# Nanobody replacements against a Limnobacter DUF4936 family protein

The target was a DUF4936 family protein from Limnobacter.

Target sequence: MNVLYTYYRVPSVHDDWCEKAARLLLSQVLLAGAANTRLYRRIEPGKTYTTWMEMVELPAAADVDRWQQRLDQLASLCFASTAYFPQRIHEVFQACA

Starting nanobody, numbered sequentially along the chain: QVQLQESGGGLVQAGGSLRLSCAASGTIFRIYASGWYRQAPGKERELVASILSGGITDYADSVKGRFTISRDNAKNTVYLQMNSLKPEDTAVYYCAVAVRFSPYSPALTRYWGQGTQVTVSS

Here is the predicted structure of the unmutated complex.
Amino acid sequence: MNVLYTYYRVPSVHDDWCEKAARLLLSQVLLAGAANTRLYRRIEPGKTYTTWMEMVELPAAADVDRWQQRLDQLASLCFASTAYFPQRIHEVFQACA
Amino acid sequence: QVQLQESGGGLVQAGGSLRLSCAASGTIFRIYASGWYRQAPGKERELVASILSGGITDYADSVKGRFTISRDNAKNTVYLQMNSLKPEDTAVYYCAVAVRFSPYSPALTRYWGQGTQVTVSS
Repeated sequence: MNVLYTYYRVPSVHDDWCEKAARLLLSQVLLAGAANTRLYRRIEPGKTYTTWMEMVELPAAADVDRWQQRLDQLASLCFASTAYFPQRIHEVFQACA
Repeated sequence: QVQLQESGGGLVQAGGSLRLSCAASGTIFRIYASGWYRQAPGKERELVASILSGGITDYADSVKGRFTISRDNAKNTVYLQMNSLKPEDTAVYYCAVAVRFSPYSPALTRYWGQGTQVTVSS
């Protein structure tokens, strides 16, 4: 089972809009077949930005590259209504059995 | 717990139309997305159409221009208008929702309806 993590930073003034956009993105991803999704932010006292992390558990036999492309396409749609579109960094992890 | 009730399926001749409905009930903080899937005998379940709470829609290529997904927020109901139906659209159609139970939960949960049969005769 592969898990896709996506990290990005936004100025903290945009947190409310970023969270809304990220949750809409993850909802579409969940309906598109992802097994599980979660949204996190890093605890970083004193920063003027927030680091966000999206967790997407991919379906069995998923093509990771196609899922990454789909995530970025959906992100461009879901974040289009915000004042900021962050650079997205992807990391892939495999569950240890 | 969330329950989904589908309705509107049945038998229709090729070229005909049906409208599916899916009403969501239960403990829900917010529905972020709703969608329709279908599964024909011997095939995998596939996403047919989806709609985000902000109104963005997406469709499978095989149904573009023929099917329309819509939502009534007051009734927590999602609809699938199916026009120009073909025998290859014959399947069990399932609705699904991506919901959040609490403003404190990091997760979304997907719920499935029980399915409604659509049969398109030639």

Nothing here was measured, and all structures and outcomes are computer predictions.

## Step 1: S50G and D58S

With S50G and D58S in CDR2, the nanobody ranked lower than the start, which remained the working design. Its S50 had hydrogen-bonded to Q28 on a target helix, while D58 only grazed that residue. The variant could not be placed reliably, perhaps because glycine lacks the hydroxyl that made the bond.

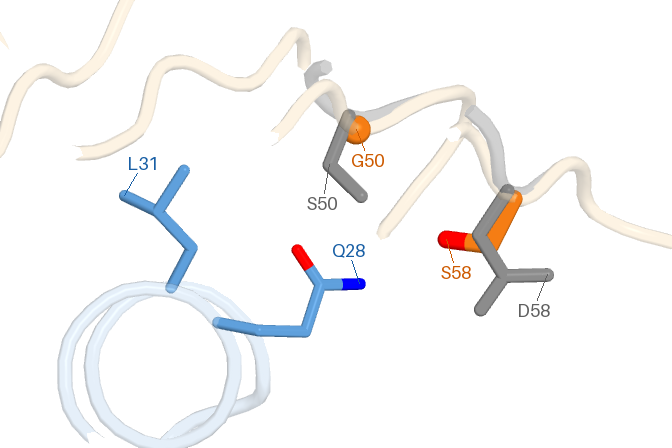
S50G and D58S, overlaid on the earlier pose near target Q28 and L31, with old side chains gray, new ones orange and target residues blue. Here and below, any dashes link polar atoms that lie close in one sampled model; the discussion ignores those that don't recur across predictions.

## Step 2: A33S and G54N

Combining A33S in CDR1 with G54N in CDR2 gave a design expected to be a stronger binder, and both were kept. Serine preserved alanine's packing against target S27 and L31 and added hydrogen bonds to the side chain and backbone of S27. Asparagine reached target L24, where glycine had made no lasting contact. Either could explain the gain.

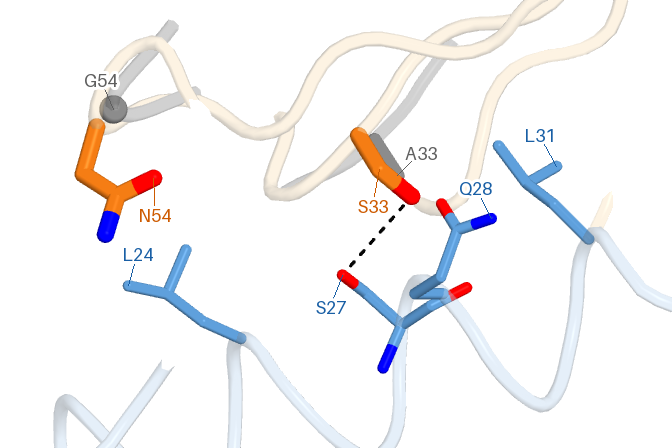
A33S and G54N with target L24, S27, Q28 and L31.

## Step 3: L52A and R100L

L52A in CDR2 and R100L in CDR3 ranked higher and entered the working design. Binder R100 had formed a salt bridge with target E19 but also sat near the like-charged R23. Leucine gave up the bridge and still packed against R23, plausibly relieving repulsion.

The smaller A52 touched target L24 as well as Q28. Nearby, binder I56 reached target C78, and S33 traded its bond to the S27 backbone for one to Q28.

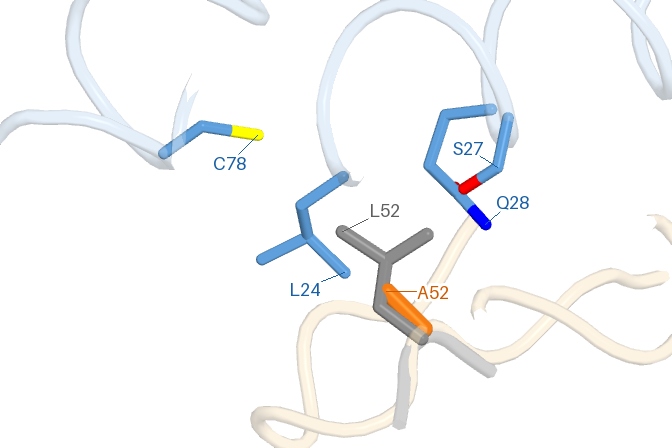
L52A with target L24, S27, Q28 and C78.

## Step 4: I51L and R110M

The pair I51L (CDR2) and R110M (CDR3) ranked far lower and was dropped. No dependable binding pose emerged. Binder I51 had hardly met the target, but R110 had packed against target L30 and L31 and hydrogen-bonded to the backbone of L30 and A34, where the helix ends. Methionine's side chain cannot donate such bonds, making it the likelier cause.

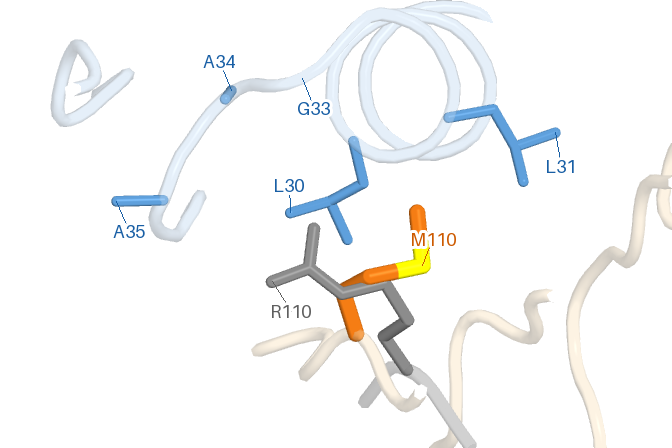
R110M beside target L30, L31, G33, A34 and A35.

## Step 5: S33Y and P106F

A much weaker binder was expected from S33Y with P106F, and the model found no convincing placement. Binder S33 had bonded to target S27 and Q28, probably with too little room for a ring. P106, in CDR3, had rested against target strand residues R38 and Y40, with its backbone bonded to R23 and to the backbone of L39. Phenylalanine may have disturbed that fit.

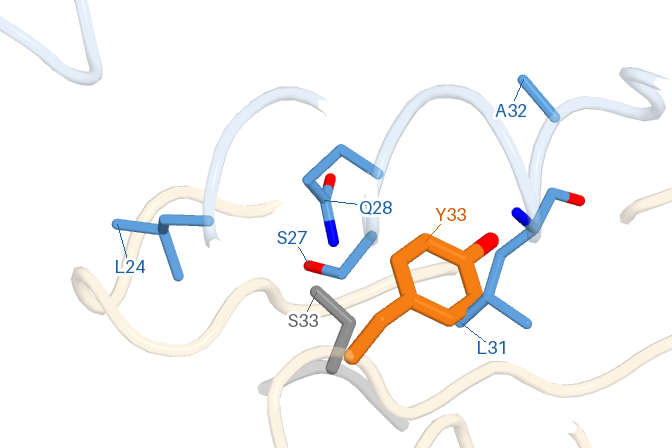
S33Y, superimposed on the earlier pose, with target L24, S27, Q28, L31 and A32.

## Step 6: S33E and S50D

S33E together with S50D ranked far lower, leaving the working design unchanged. Both binder serines had hydrogen-bonded to target Q28, and the variant's pose was uncertain. Carboxylates are costly to strip of water, and this neutral stretch of helix probably offered little compensation.

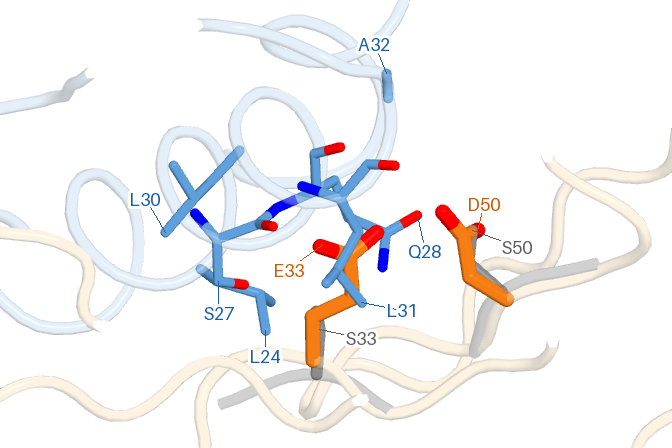
S33E and S50D on the earlier pose, near target S27, Q28 and L31.

## Step 7: A98L and L108M

The CDR3 replacements A98L and L108M were expected to make a far weaker binder. Binder A98 had lain against target S27 and L31, and L108 against L26 and S27. Although both positions stayed hydrophobic, no reliable complex was predicted. Leucine may have been too bulky at 98, or methionine a poorer fit at 108.

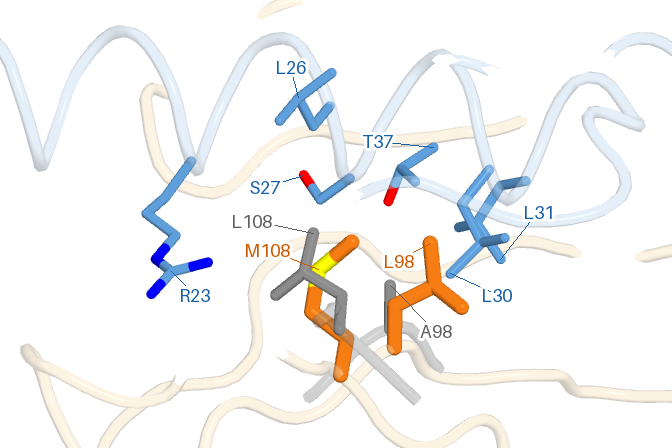
A98L and L108M, laid over the earlier pose, with target L26, S27, L30 and L31.

## Step 8: S33A and A107I

Pairing S33A with A107I in CDR3 produced a design that ranked much lower. Alanine still touched target S27 but lost serine's hydrogen bonds and its contact with L31. Isoleucine packed against target R38, as A107 had, without finding new partners. Binder Y32 also slipped off target S27, and A52 off L24, suggesting a looser hold on the helix.

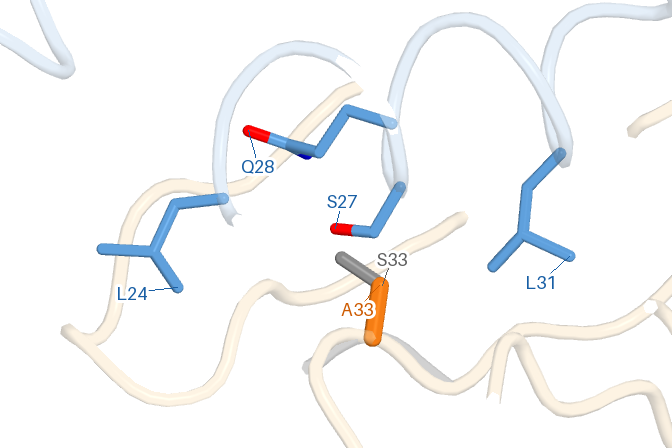
S33A with target L24, S27, Q28 and L31.

## Step 9: S33A and A98V

S33A, this time with A98V, ranked lower and was not kept. Valine added target L30 to alanine's contacts with S27 and L31, but binder residue 33 retained only its packing against L31. Binder Y32, A52 and R110 lost touch with target S27, L24 and L31, respectively. The setbacks in both S33A variants suggested that the hydroxyl mattered, though neither tested it alone.

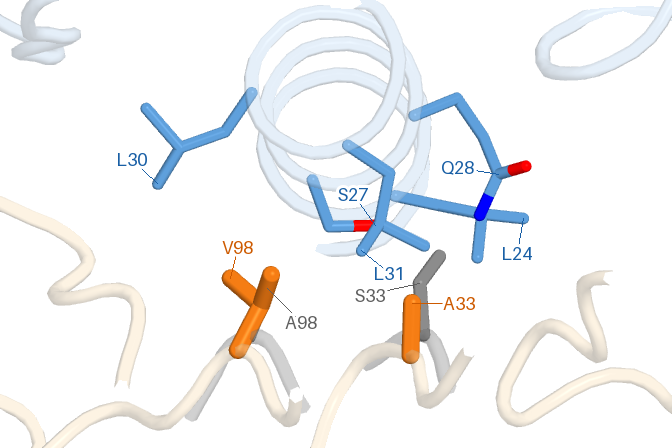
S33A and A98V among target L24, S27, Q28, L30 and L31.

## Step 10: A52D and P106I

The variant carrying A52D and P106I was expected to be a much weaker binder and had no trustworthy pose. Aspartate put a charge where binder A52 had packed against target L24 and Q28. Isoleucine removed the proline ring that had fitted against target R38 and Y40. Either could have been responsible.

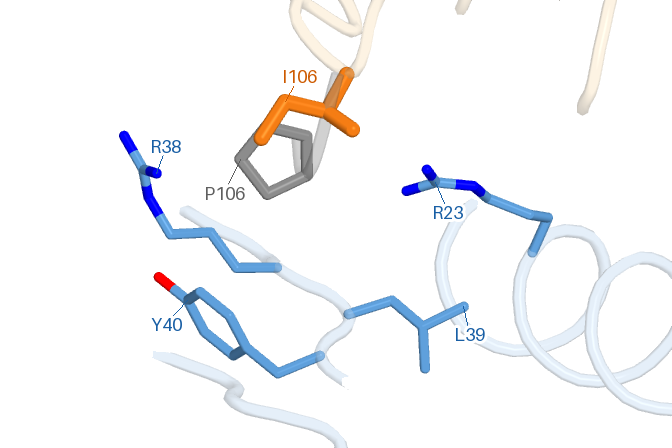
P106I, overlaid on the earlier pose, with target R23, R38, L39 and Y40.

## Step 11: S33R and S34G

In CDR1, S33R plus S34G ranked far below the working design. The complex could not be modelled with confidence. Binder S34 had only brushed target L31, so a long, charged arginine in the snug S33 site seemed the larger problem, although glycine could also have loosened the nanobody's backbone.

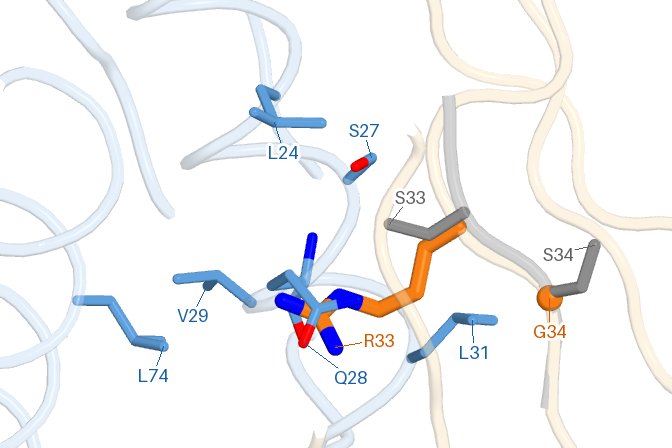
S33R and S34G on the earlier pose, near target L24, S27, Q28 and L31.

## Step 12: S53A and P106V

A weaker binder was expected after S53A (CDR2) and P106V, so both were discarded. Binder residue 53 skimmed target L24 before and after. Valine kept the backbone pairing with target L39 but lost proline's bond to R23 and its packing against R38 and Y40, while binder A52 lost L24. This suggested that proline's shape contributed beyond the backbone pairing.

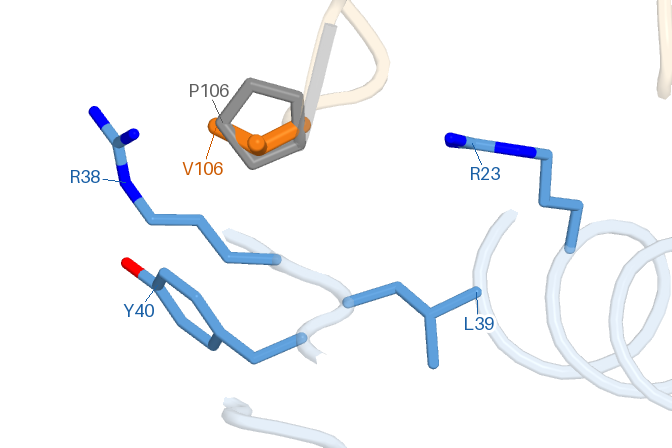
P106V with target R23, R38, L39 and Y40.

## Step 13: Y32K and D58H

Y32K in CDR1 with D58H in CDR2 ranked far lower, with no clear docking position. Binder Y32 had covered target R23, L24 and S27, and lysine swapped that ring for a positive charge near R23. In the working design, D58 formed a salt bridge with target R70, which histidine could not reproduce. Both replacements plausibly worsened the charge match.

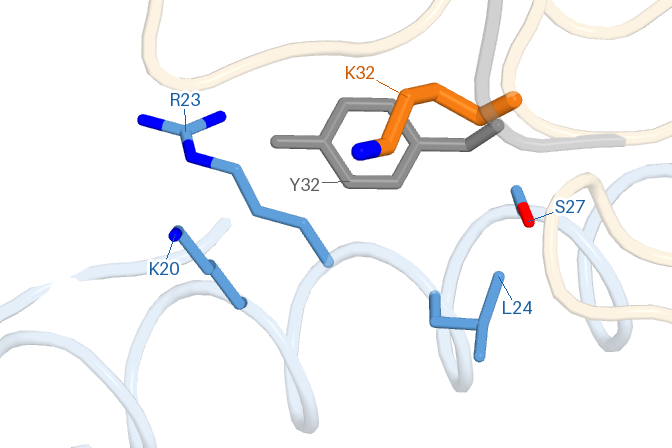
Y32K beside target K20, R23, L24 and S27.

## Step 14: A52N and Y104G

A52N with Y104G in CDR3 ranked higher and became the working design. Asparagine maintained packing against target L24 and Q28 and added a hydrogen bond to Q28, which its neutral amide suited. Binder residue 104 had no persistent target contact in either form, so the contacts did not reveal its role.

Elsewhere, framework L47 reached target L31 and A32, and the binder's I56 backbone bonded to Q28. Binder S33 gave up its Q28 bond, and Y32 its contact with S27.

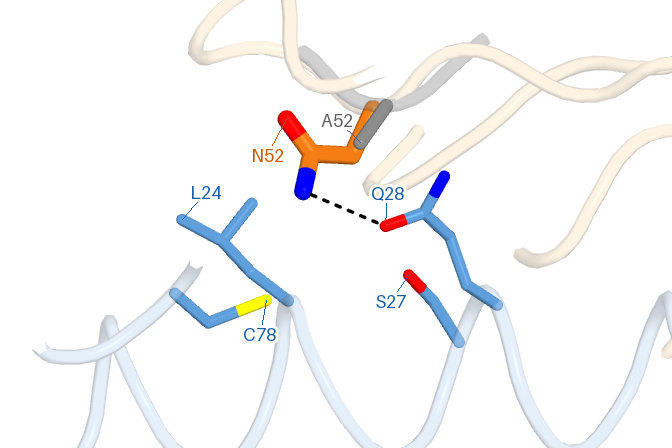
A52N with target L24, S27, Q28 and C78.

## Step 15: S33Y and S105Q

Combining S33Y with S105Q in CDR3 was expected to give a far weaker binder, and its placement was unreliable. Binder S33 had bonded to the side chain and backbone of target S27, and tyrosine again seemed too large. S105 had bonded to target R23 through its backbone, which glutamine could in principle also do.

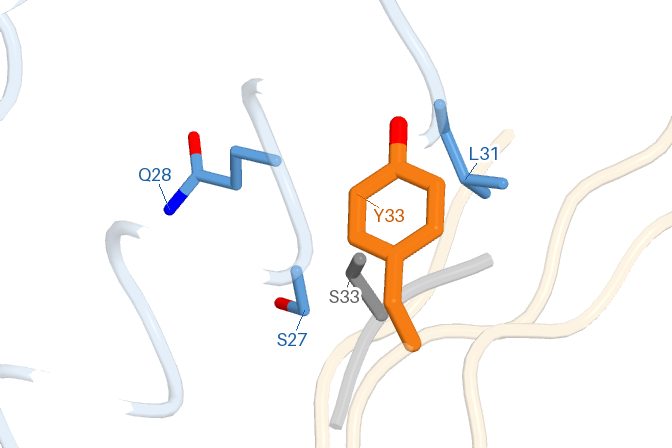
S33Y with target S27, Q28 and L31.

## Step 16: S50G and A96L

S50G alongside A96L in CDR3 ranked far lower and was rejected. No credible pose was found. Glycine again removed the hydroxyl that bonded to target Q28. Binder A96 had only just reached target L31, and leucine may have crowded that spot or the nanobody's own core.

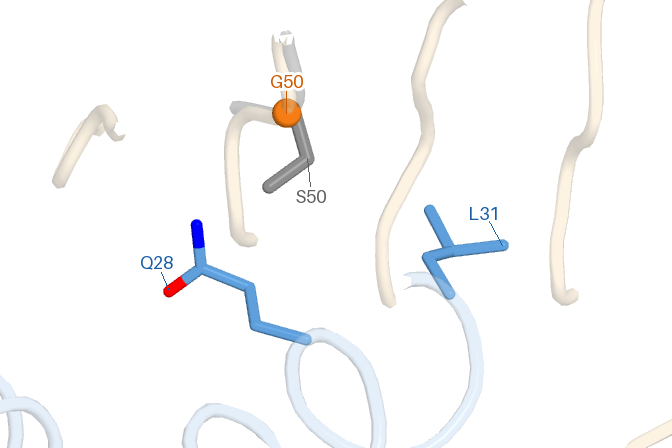
S50G, superimposed on the earlier pose, near target Q28 and L31.

## The final design

The best design came from step 14 and carried A33S, L52N, G54N, R100L and Y104G. It ranked far higher than the start, with a confidently predicted interface.

Final sequence: QVQLQESGGGLVQAGGSLRLSCAASGTIFRIYSSGWYRQAPGKERELVASINSNGITDYADSVKGRFTISRDNAKNTVYLQMNSLKPEDTAVYYCAVAVLFSPGSPALTRYWGQGTQVTVSS

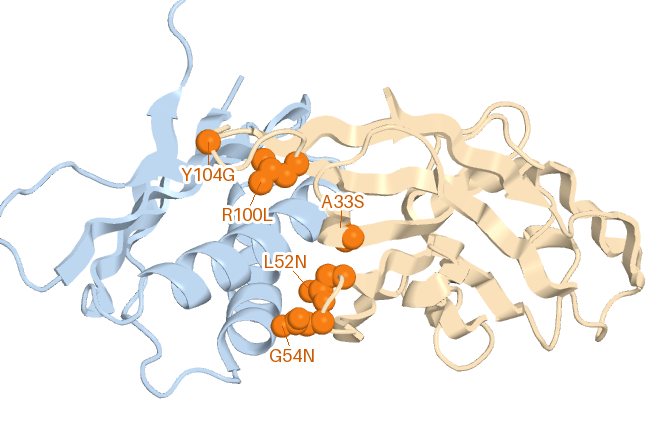
The final complex, with the target pale blue, the nanobody pale orange and side chains differing from the start as orange spheres.

## What the predictions favor against this target

The predictions favored small or moderate neutral polar side chains against the middle of the target helix: binder S33 bonding to S27, and S50 and N52 to Q28. Hydrophobic packing surrounded them, with framework Y37 and L47 on target L31, A98 on S27 and L31, L108 on L26 and S27, and I56 on L77 and C78. Binder N54 touched target L24 and bonded to K20.

Target R23 was best matched by uncharged binder Y32 and L100. The favored charged residues had specific partners, with binder D58 pairing with R70 and R110 bonding to the backbone at the helix end. Along the target strand, the predictions preferred binder P106 followed by a small A107.

They disfavored designs with bulk or charge at binder position 33, acids at 50 or 52, larger side chains at 98, or the loss of Y32, S50, D58, P106 or R110. Because replacements always came in pairs, each single-position preference remains an inference.